The target was a DUF6968 family protein from Nocardia.

Target sequence: MNAREFGPPLGTRTVATASGSVDVTIGRPRQDSARPRIYLCPYRIGDRADAYAEGIDQVHALMSAIHSVSAILKIPRDWPGN

Starting nanobody, numbered sequentially along its chain: QVQLQESGGGLVQAGGSLRLSCAASGRYFKYMSMGWFRQAPGKEREFVAAITFLGDITKYVDSVKGRFTISRDNSKNTVYLEMNSLKPEDTAVYYCGAAYVGSGGITAAELYPYWGQGTQVTVSS

Modelled complex:
Amino acid sequence: MNAREFGPPLGTRTVATASGSVDVTIGRPRQDSARPRIYLCPYRIGDRADAYAEGIDQVHALMSAIHSVSAILKIPRDWPGN
Amino acid sequence: QVQLQESGGGLVQAGGSLRLSCAASGRYFKYMSMGWFRQAPGKEREFVAAITFLGDITKYVDSVKGRFTISRDNSKNTVYLEMNSLKPEDTAVYYCGAAYVGSGGITAAELYPYWGQGTQVTVSS
């Protein structure tokens, strides 16, 4: 599965940033068939990023995707809960 | 949040070797992919090498394959770039980056939110 093929997302949120609003989509974590110890969690940040985070299980991969979005967008420490 | 500090740059003759280090602060280093990028005067920052958080995947730009080796030591919160057979075209400021991105995006500088200050590498002919 390439980085642009998500399947149904877990969720989408429009995030206000200093440079304007951007849509964030978080995909469903799934095991990597090529590296079975690794889980991938796809994420999209507007048209500027379309990538996977990695983790050792589904929760880790999901949290890594959320951390990646938060760090790239420089949003508050309580994201996604704000 | 992570803070990154590069070291090990300097002046070296062509054919020589250098070892760059990037020390990371904070408790999240072991969960992050690490990358080395470089920028020569008048050029855009280019990808050099990267390593995933488990260390099981490394990637290199073609021009450094077989000459440069990236590695990580999670006990020291440090990533290394061993540079051998250095050429004048390797002259650049080398930057260490950290990101949560997986192997599929590890070469993309825009996915790295954290950067060090850079260390100068100069290779004389």

All structures and binding outcomes here were predicted by computation, not measured.

## Mutant 1: Tyr113

With tyrosine in place of the binder's Pro113, in CDR3, predicted affinity fell. Proline had rested against the target's helical Ala71 and Ile72. Tyrosine contacted target Ser70, Ala71 and Arg77 and hydrogen-bonded to Ile75 and Arg77. However, the binder shifted and its Asp56 lost a salt bridge to target Arg35, which may have outweighed the gains. The starting design remained the incumbent, the best so far.

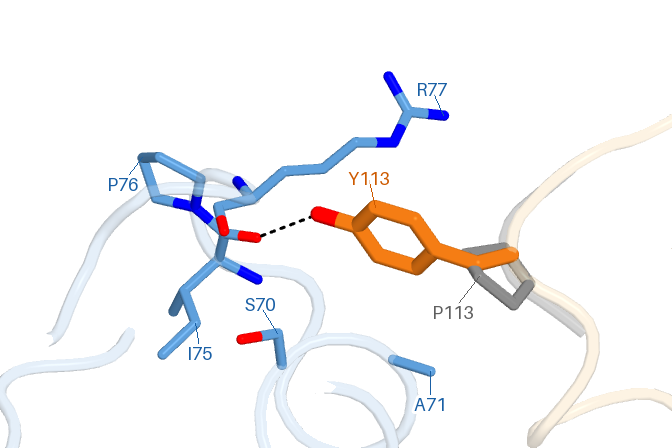
Tyrosine (orange) in place of Pro113 (gray) near target Ala71, Ile75 and Arg77 (blue), with the old binder overlaid on the new pose. Throughout, dashed lines are the polar contacts of just the one model drawn; the text counts only contacts that most of the models share.

## Mutant 2: Leu113

Leucine in place of the binder's Pro113 worsened predicted binding. No reliable pose emerged, so the fate of the contacts with target Ala71 and Ile72 was unknown.

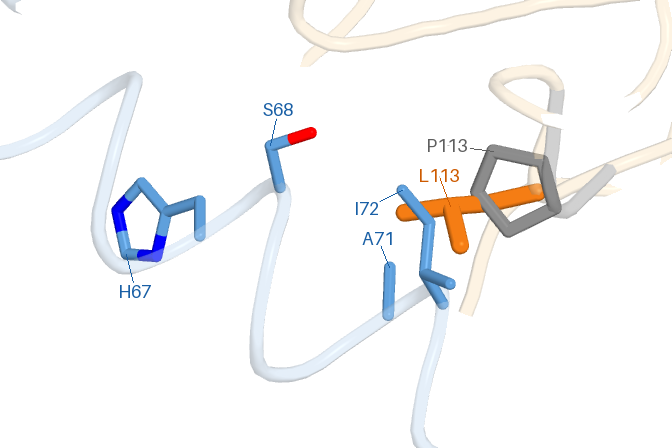
Leucine in place of Pro113, overlaid on the earlier pose near target Ala71 and Ile72.

## Mutant 3: Ile113

Computed against the incumbent, isoleucine in place of the binder's Pro113 was negative for binding. Again the pose was uncertain. Three larger residues had now lost, suggesting that proline's compact, rigid ring suited this spot against the target helix.

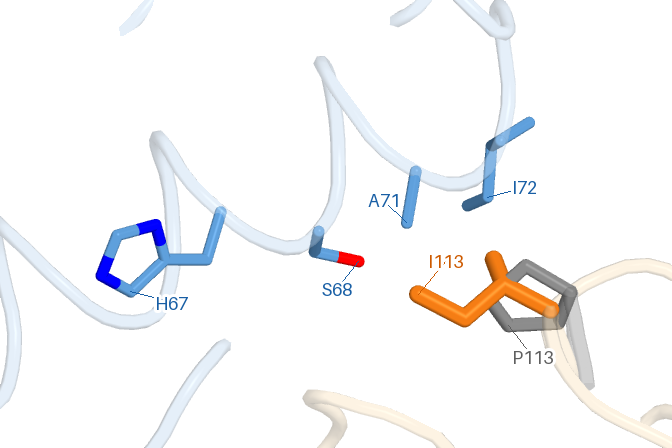
Isoleucine in place of Pro113, overlaid on the earlier pose near target Ala71 and Ile72.

## Mutant 4: Trp103

With tryptophan in place of the binder's Ser103, in CDR3, binding was expected to be better. Serine's side-chain hydrogen bond to target Glu54 disappeared, but the backbone bond survived, and the indole lay against target Arg4 and Tyr52. Broad aromatic rings pair well with both guanidinium groups and other rings, which plausibly explained the gain.

Elsewhere, binder Tyr100 gained a backbone hydrogen bond with target Glu54, binder Val101 met target Tyr43, and binder Tyr28 hydrogen-bonded to target Arg77, while binder Leu111 left target Ala49. This mutant became the incumbent.

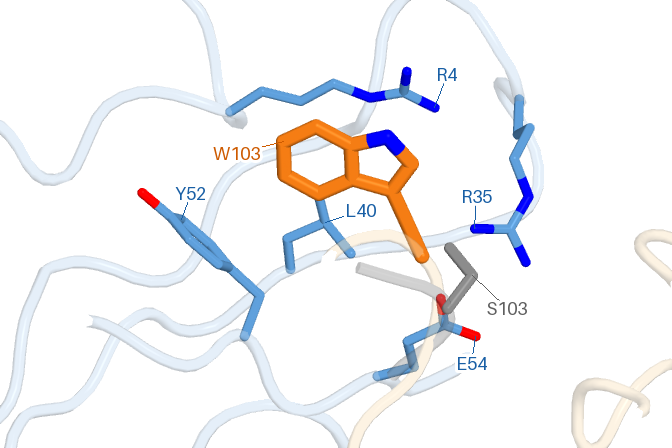
Tryptophan in place of Ser103, with target Arg4, Tyr52 and Glu54.

## Mutant 5: Leu53

The predicted effect of leucine in place of the binder's Phe53, in CDR2, was a large reduction in binding. Phenylalanine had covered target Ile38, Glu54, Gly55 and Ile56. The mutant could not be placed reliably; perhaps a smaller, branched side chain could not span that patch as the flat ring had.

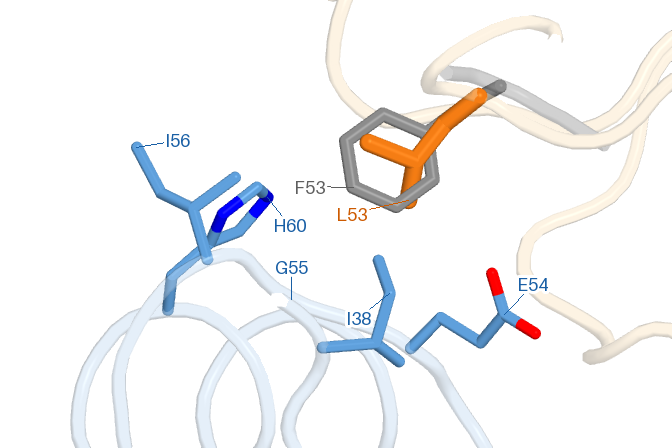
Leucine in place of Phe53, with target Ile38, Glu54, Gly55, Ile56 and His60.

## Mutant 6: Trp56

Tryptophan in place of the binder's Asp56, in CDR2, left modelled affinity far lower. The mutation removed the negative charge that had paired with target Arg35, and no dependable pose was found. The missing salt bridge, the added bulk or both could have been responsible.

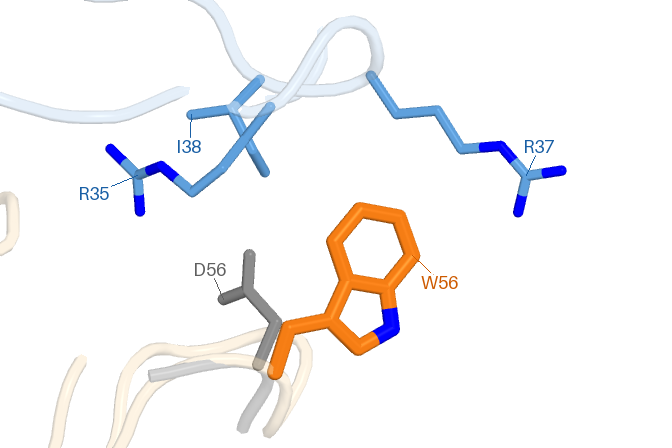
Tryptophan in place of Asp56, with target Arg35, Arg37 and Ile38.

## Mutant 7: Glu103

With glutamate in place of the binder's Trp103, predicted affinity fell sharply. Glutamate kept the backbone bond to target Glu54 and formed a salt bridge with target Arg4, but gave up the contact with target Tyr52. Binder Val101 also left target Tyr43. An added charge pair was apparently a poor exchange for aromatic surface.

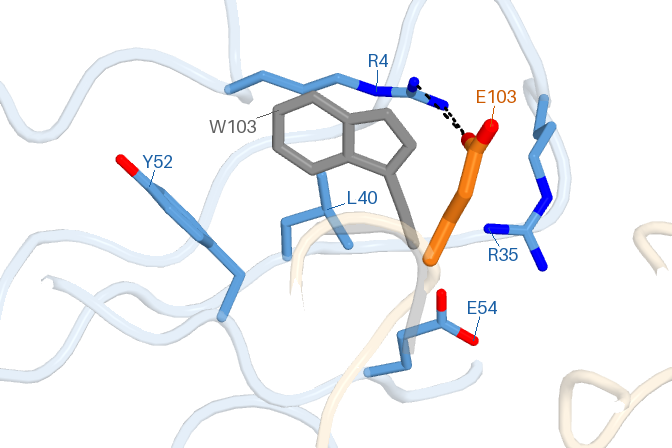
Glutamate in place of Trp103, with target Arg4, Tyr52 and Glu54.

## Mutant 8: Val102

Valine in place of the binder's Gly102, in CDR3, greatly worsened predicted binding. Glycine had made a backbone-to-backbone hydrogen bond with Tyr52, in a target strand. The mutant had no trustworthy pose, possibly because so close an approach left little room for a side chain.

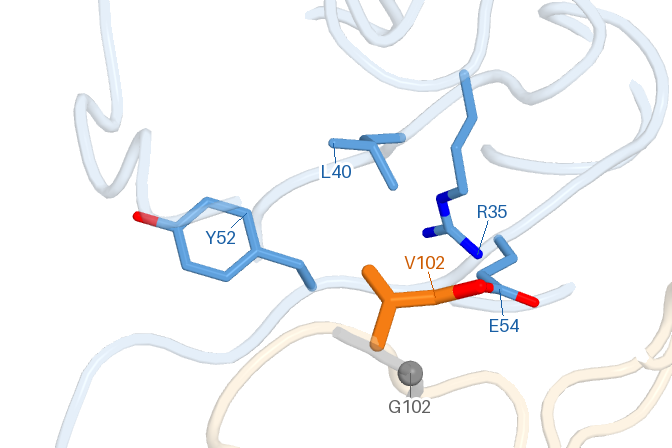
Valine in place of Gly102, with target Leu40, Tyr52 and Glu54.

## Mutant 9: His103

Computed against the incumbent, histidine in place of the binder's Trp103 was unfavorable for binding. The backbone bond to target Glu54 held, but the packing against target Arg4 and Tyr52 vanished, and the other contact changes that had accompanied tryptophan were reversed. A small aromatic ring seemed insufficient here.

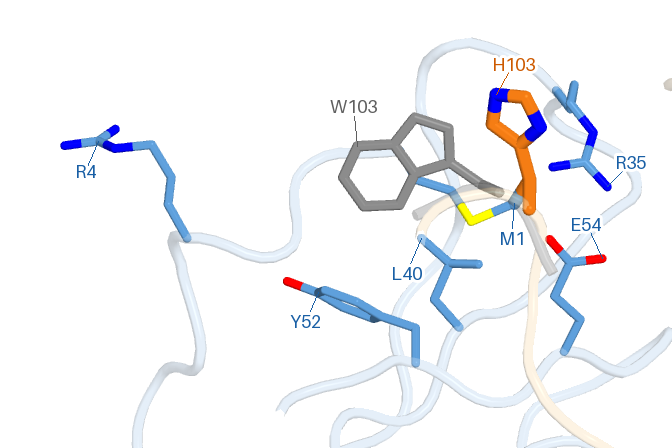
Histidine in place of Trp103, with target Arg4, Tyr52 and Glu54.

## Mutant 10: Thr28

With threonine in place of the binder's Tyr28, in CDR1, binding was expected to be far better. Tyrosine had leaned on target Arg77 and hydrogen-bonded to it, whereas threonine made no lasting target contact. Binder Tyr31 gained a contact with target Ile56, but the contacts did not explain so large an improvement. This mutant, carrying Thr28 and Trp103, became the incumbent.

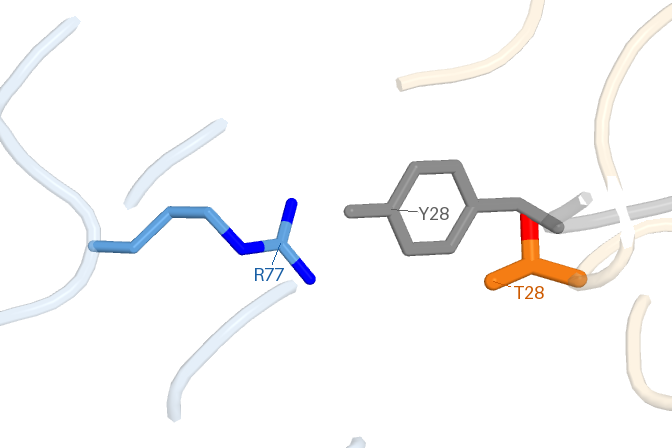
Threonine in place of Tyr28, with target Arg77.

## Mutant 11: Leu53 with Thr28

Judged against the new incumbent, the predicted effect of leucine in place of the binder's Phe53 was again a large reduction in binding. The ring had still covered target Ile38 and Glu54 through Ile56, and without it the pose was again unresolved. Thr28 had evidently not made it dispensable.

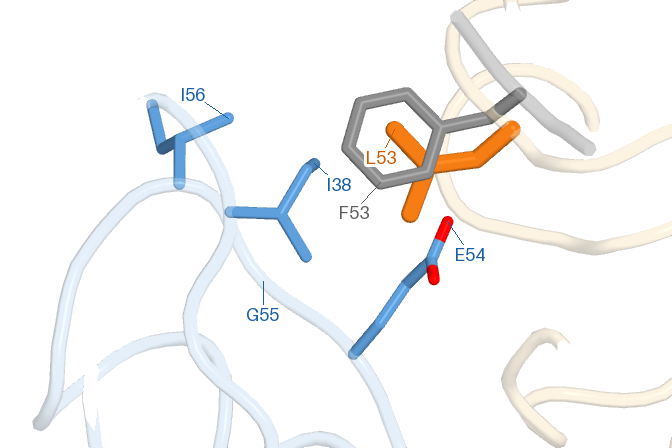
Leucine in place of Phe53, with target Ile38, Glu54, Gly55 and Ile56.

## Mutant 12: Trp54

Tryptophan in place of the binder's Leu54, in CDR2, left computed affinity much lower. Leucine had touched the target's loop residues Arg37 and Ile38; tryptophan kept Ile38 and exchanged Arg37 for Ile56. Although binder Glu110 reached target Arg48, binder Phe53 lost target Ile38, Glu54 and Ile56. The indole appeared to crowd its neighbor off that patch.

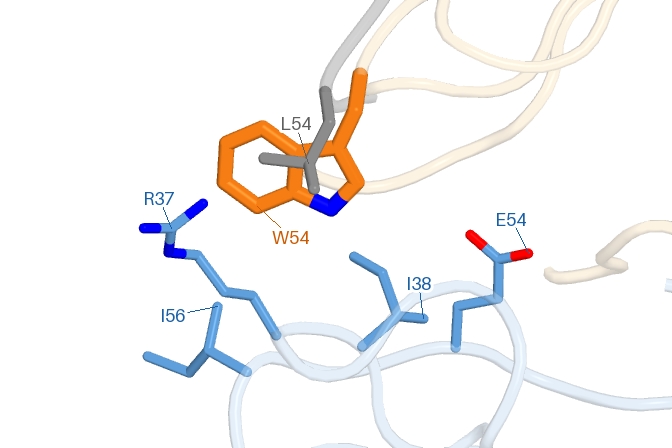
Tryptophan in place of Leu54, with target Arg37, Ile38 and Ile56.

## Mutant 13: Arg102

With arginine in place of the binder's Gly102, predicted affinity dropped steeply. In this incumbent, glycine only grazed target Tyr52 and Glu54, yet replacing it left the pose uncertain. Together with the valine result, this suggested that glycine mattered for its small size or backbone freedom.

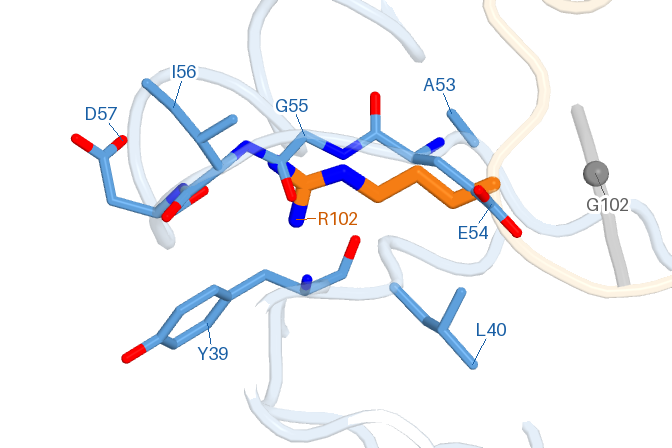
Arginine in place of Gly102, overlaid on the earlier pose near target Leu40, Ala53 and Glu54.

## Mutant 14: Leu104

Leucine in place of the binder's Gly104, in CDR3, made predicted binding far worse. This glycine had shared a backbone hydrogen bond with target Tyr52. The mutant yielded no credible pose, perhaps because a side chain disturbed the loop's fit along the strand.

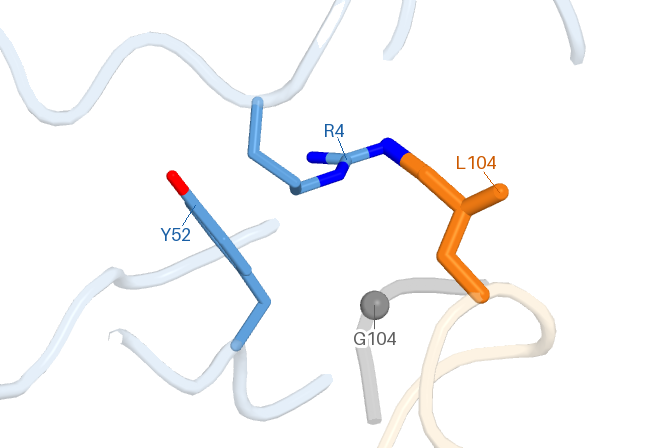
Leucine in place of Gly104, with target Arg4 and Tyr52.

## Mutant 15: Phe57

Computed against the incumbent, phenylalanine in place of the binder's Ile57, in CDR2, was positive for binding. Both residues lay against target Arg35, but the ring may have added a cation–π interaction, the attraction between a positive charge and an aromatic face. Binder Val101 and Glu110 gained contacts with target Ala51 and Arg48, respectively, while binder Tyr31 left target Ile56. Phe57 joined Thr28 and Trp103 in the incumbent.

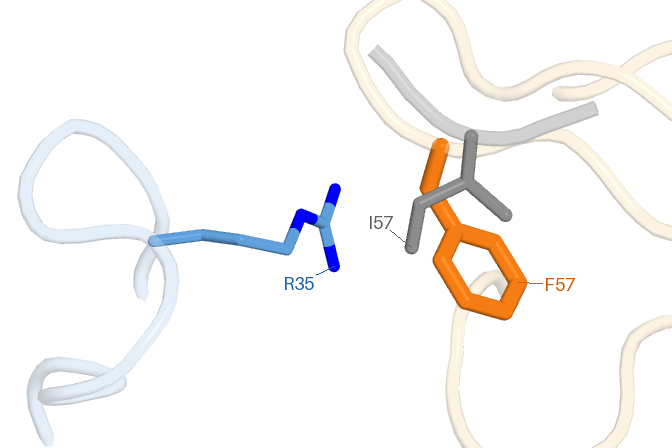
Phenylalanine in place of Ile57, with target Arg35.

## Mutant 16: Met104

With methionine in place of the binder's Gly104, binding was expected to be much poorer. Methionine touched target Arg4 and Tyr52 but forfeited the backbone bond to Tyr52, and binder Val101 lost target Tyr43, Ala51 and Tyr52. As with leucine, added bulk seemed to unseat the loop.

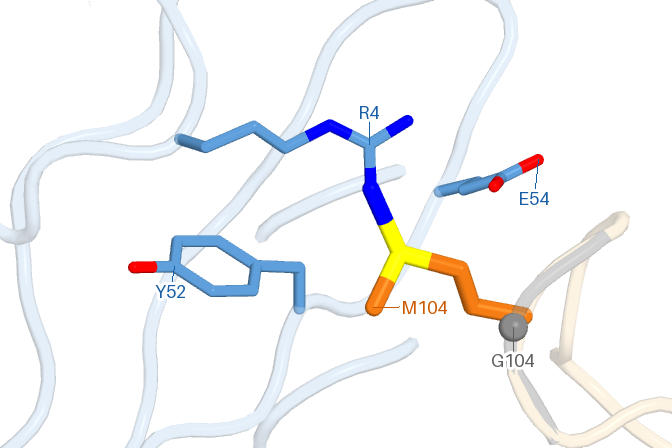
Methionine in place of Gly104 near target Arg4, Tyr52 and Glu54, with the old binder overlaid on the new pose.

## Mutant 17: Thr57

The predicted effect of threonine in place of the binder's Phe57 was a reduction in binding. The short, polar side chain scarcely reached target Arg35, and binder Glu110 lost target Arg48. This was consistent with a benefit from the ring's contact with the arginine.

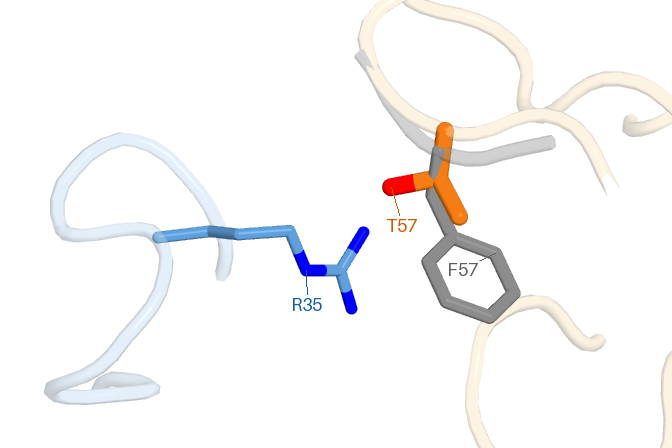
Threonine in place of Phe57, with target Arg35.

## Mutant 18: Leu57

Leucine in place of the binder's Phe57 left modelled affinity far lower. Leucine still contacted target Arg35, so hydrophobic contact alone seemed unable to replace the ring. Binder Val101 also lost target Tyr43, Ala51 and Tyr52, which might explain why leucine cost more than threonine.

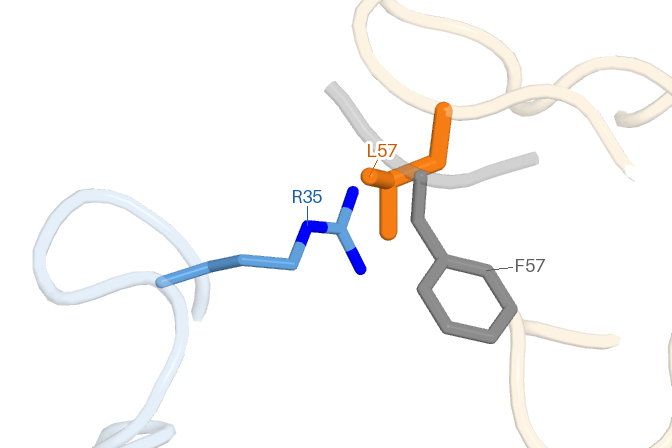
Leucine in place of Phe57, with target Arg35.

## The resulting design

The best design carried threonine in place of Tyr28, phenylalanine in place of Ile57 and tryptophan in place of Ser103. It was predicted to bind far better than the starting nanobody, through a confidently modelled interface.

Final sequence: QVQLQESGGGLVQAGGSLRLSCAASGRTFKYMSMGWFRQAPGKEREFVAAITFLGDFTKYVDSVKGRFTISRDNSKNTVYLEMNSLKPEDTAVYYCGAAYVGWGGITAAELYPYWGQGTQVTVSS

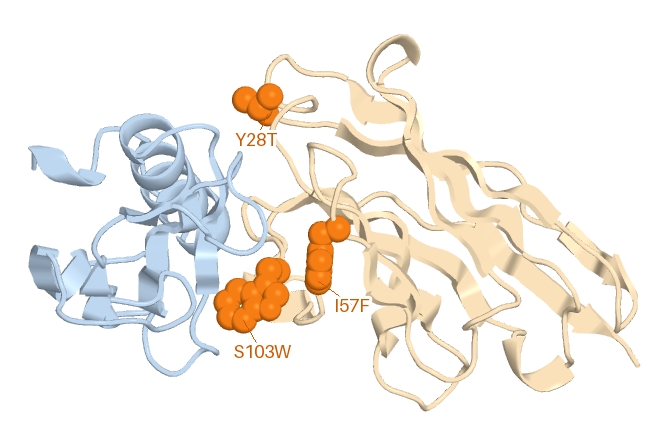
The final complex, with the target pale blue, the binder pale orange and the side chains of binder Thr28, Phe57 and Trp103 as orange spheres.

Overall, the predictions favored a CDR3 whose backbone hydrogen-bonded to the target strand at Tyr52 and Glu54. This fit worked best with glycines at binder positions 102 and 104 flanking a large aromatic, Trp103, set against target Arg4, Leu40 and Tyr52. Compact Pro113 was preferred against the target helix. Binder Tyr31, Tyr100, Val101, Glu110, Leu111 and Tyr114 also made contacts, but were never varied.

In CDR2, the predictions favored aromatic Phe53 and moderately sized Leu54 around target Ile38, with acidic Asp56 and aromatic Phe57 sharing target Arg35. At binder position 28, threonine was preferred to tyrosine despite making no steady contact. The mutations to avoid were those that added bulk at binder positions 54, 56, 102, 104 or 113, or put smaller side chains at 53, 57 or 103, even when they offered a new hydrogen bond or salt bridge.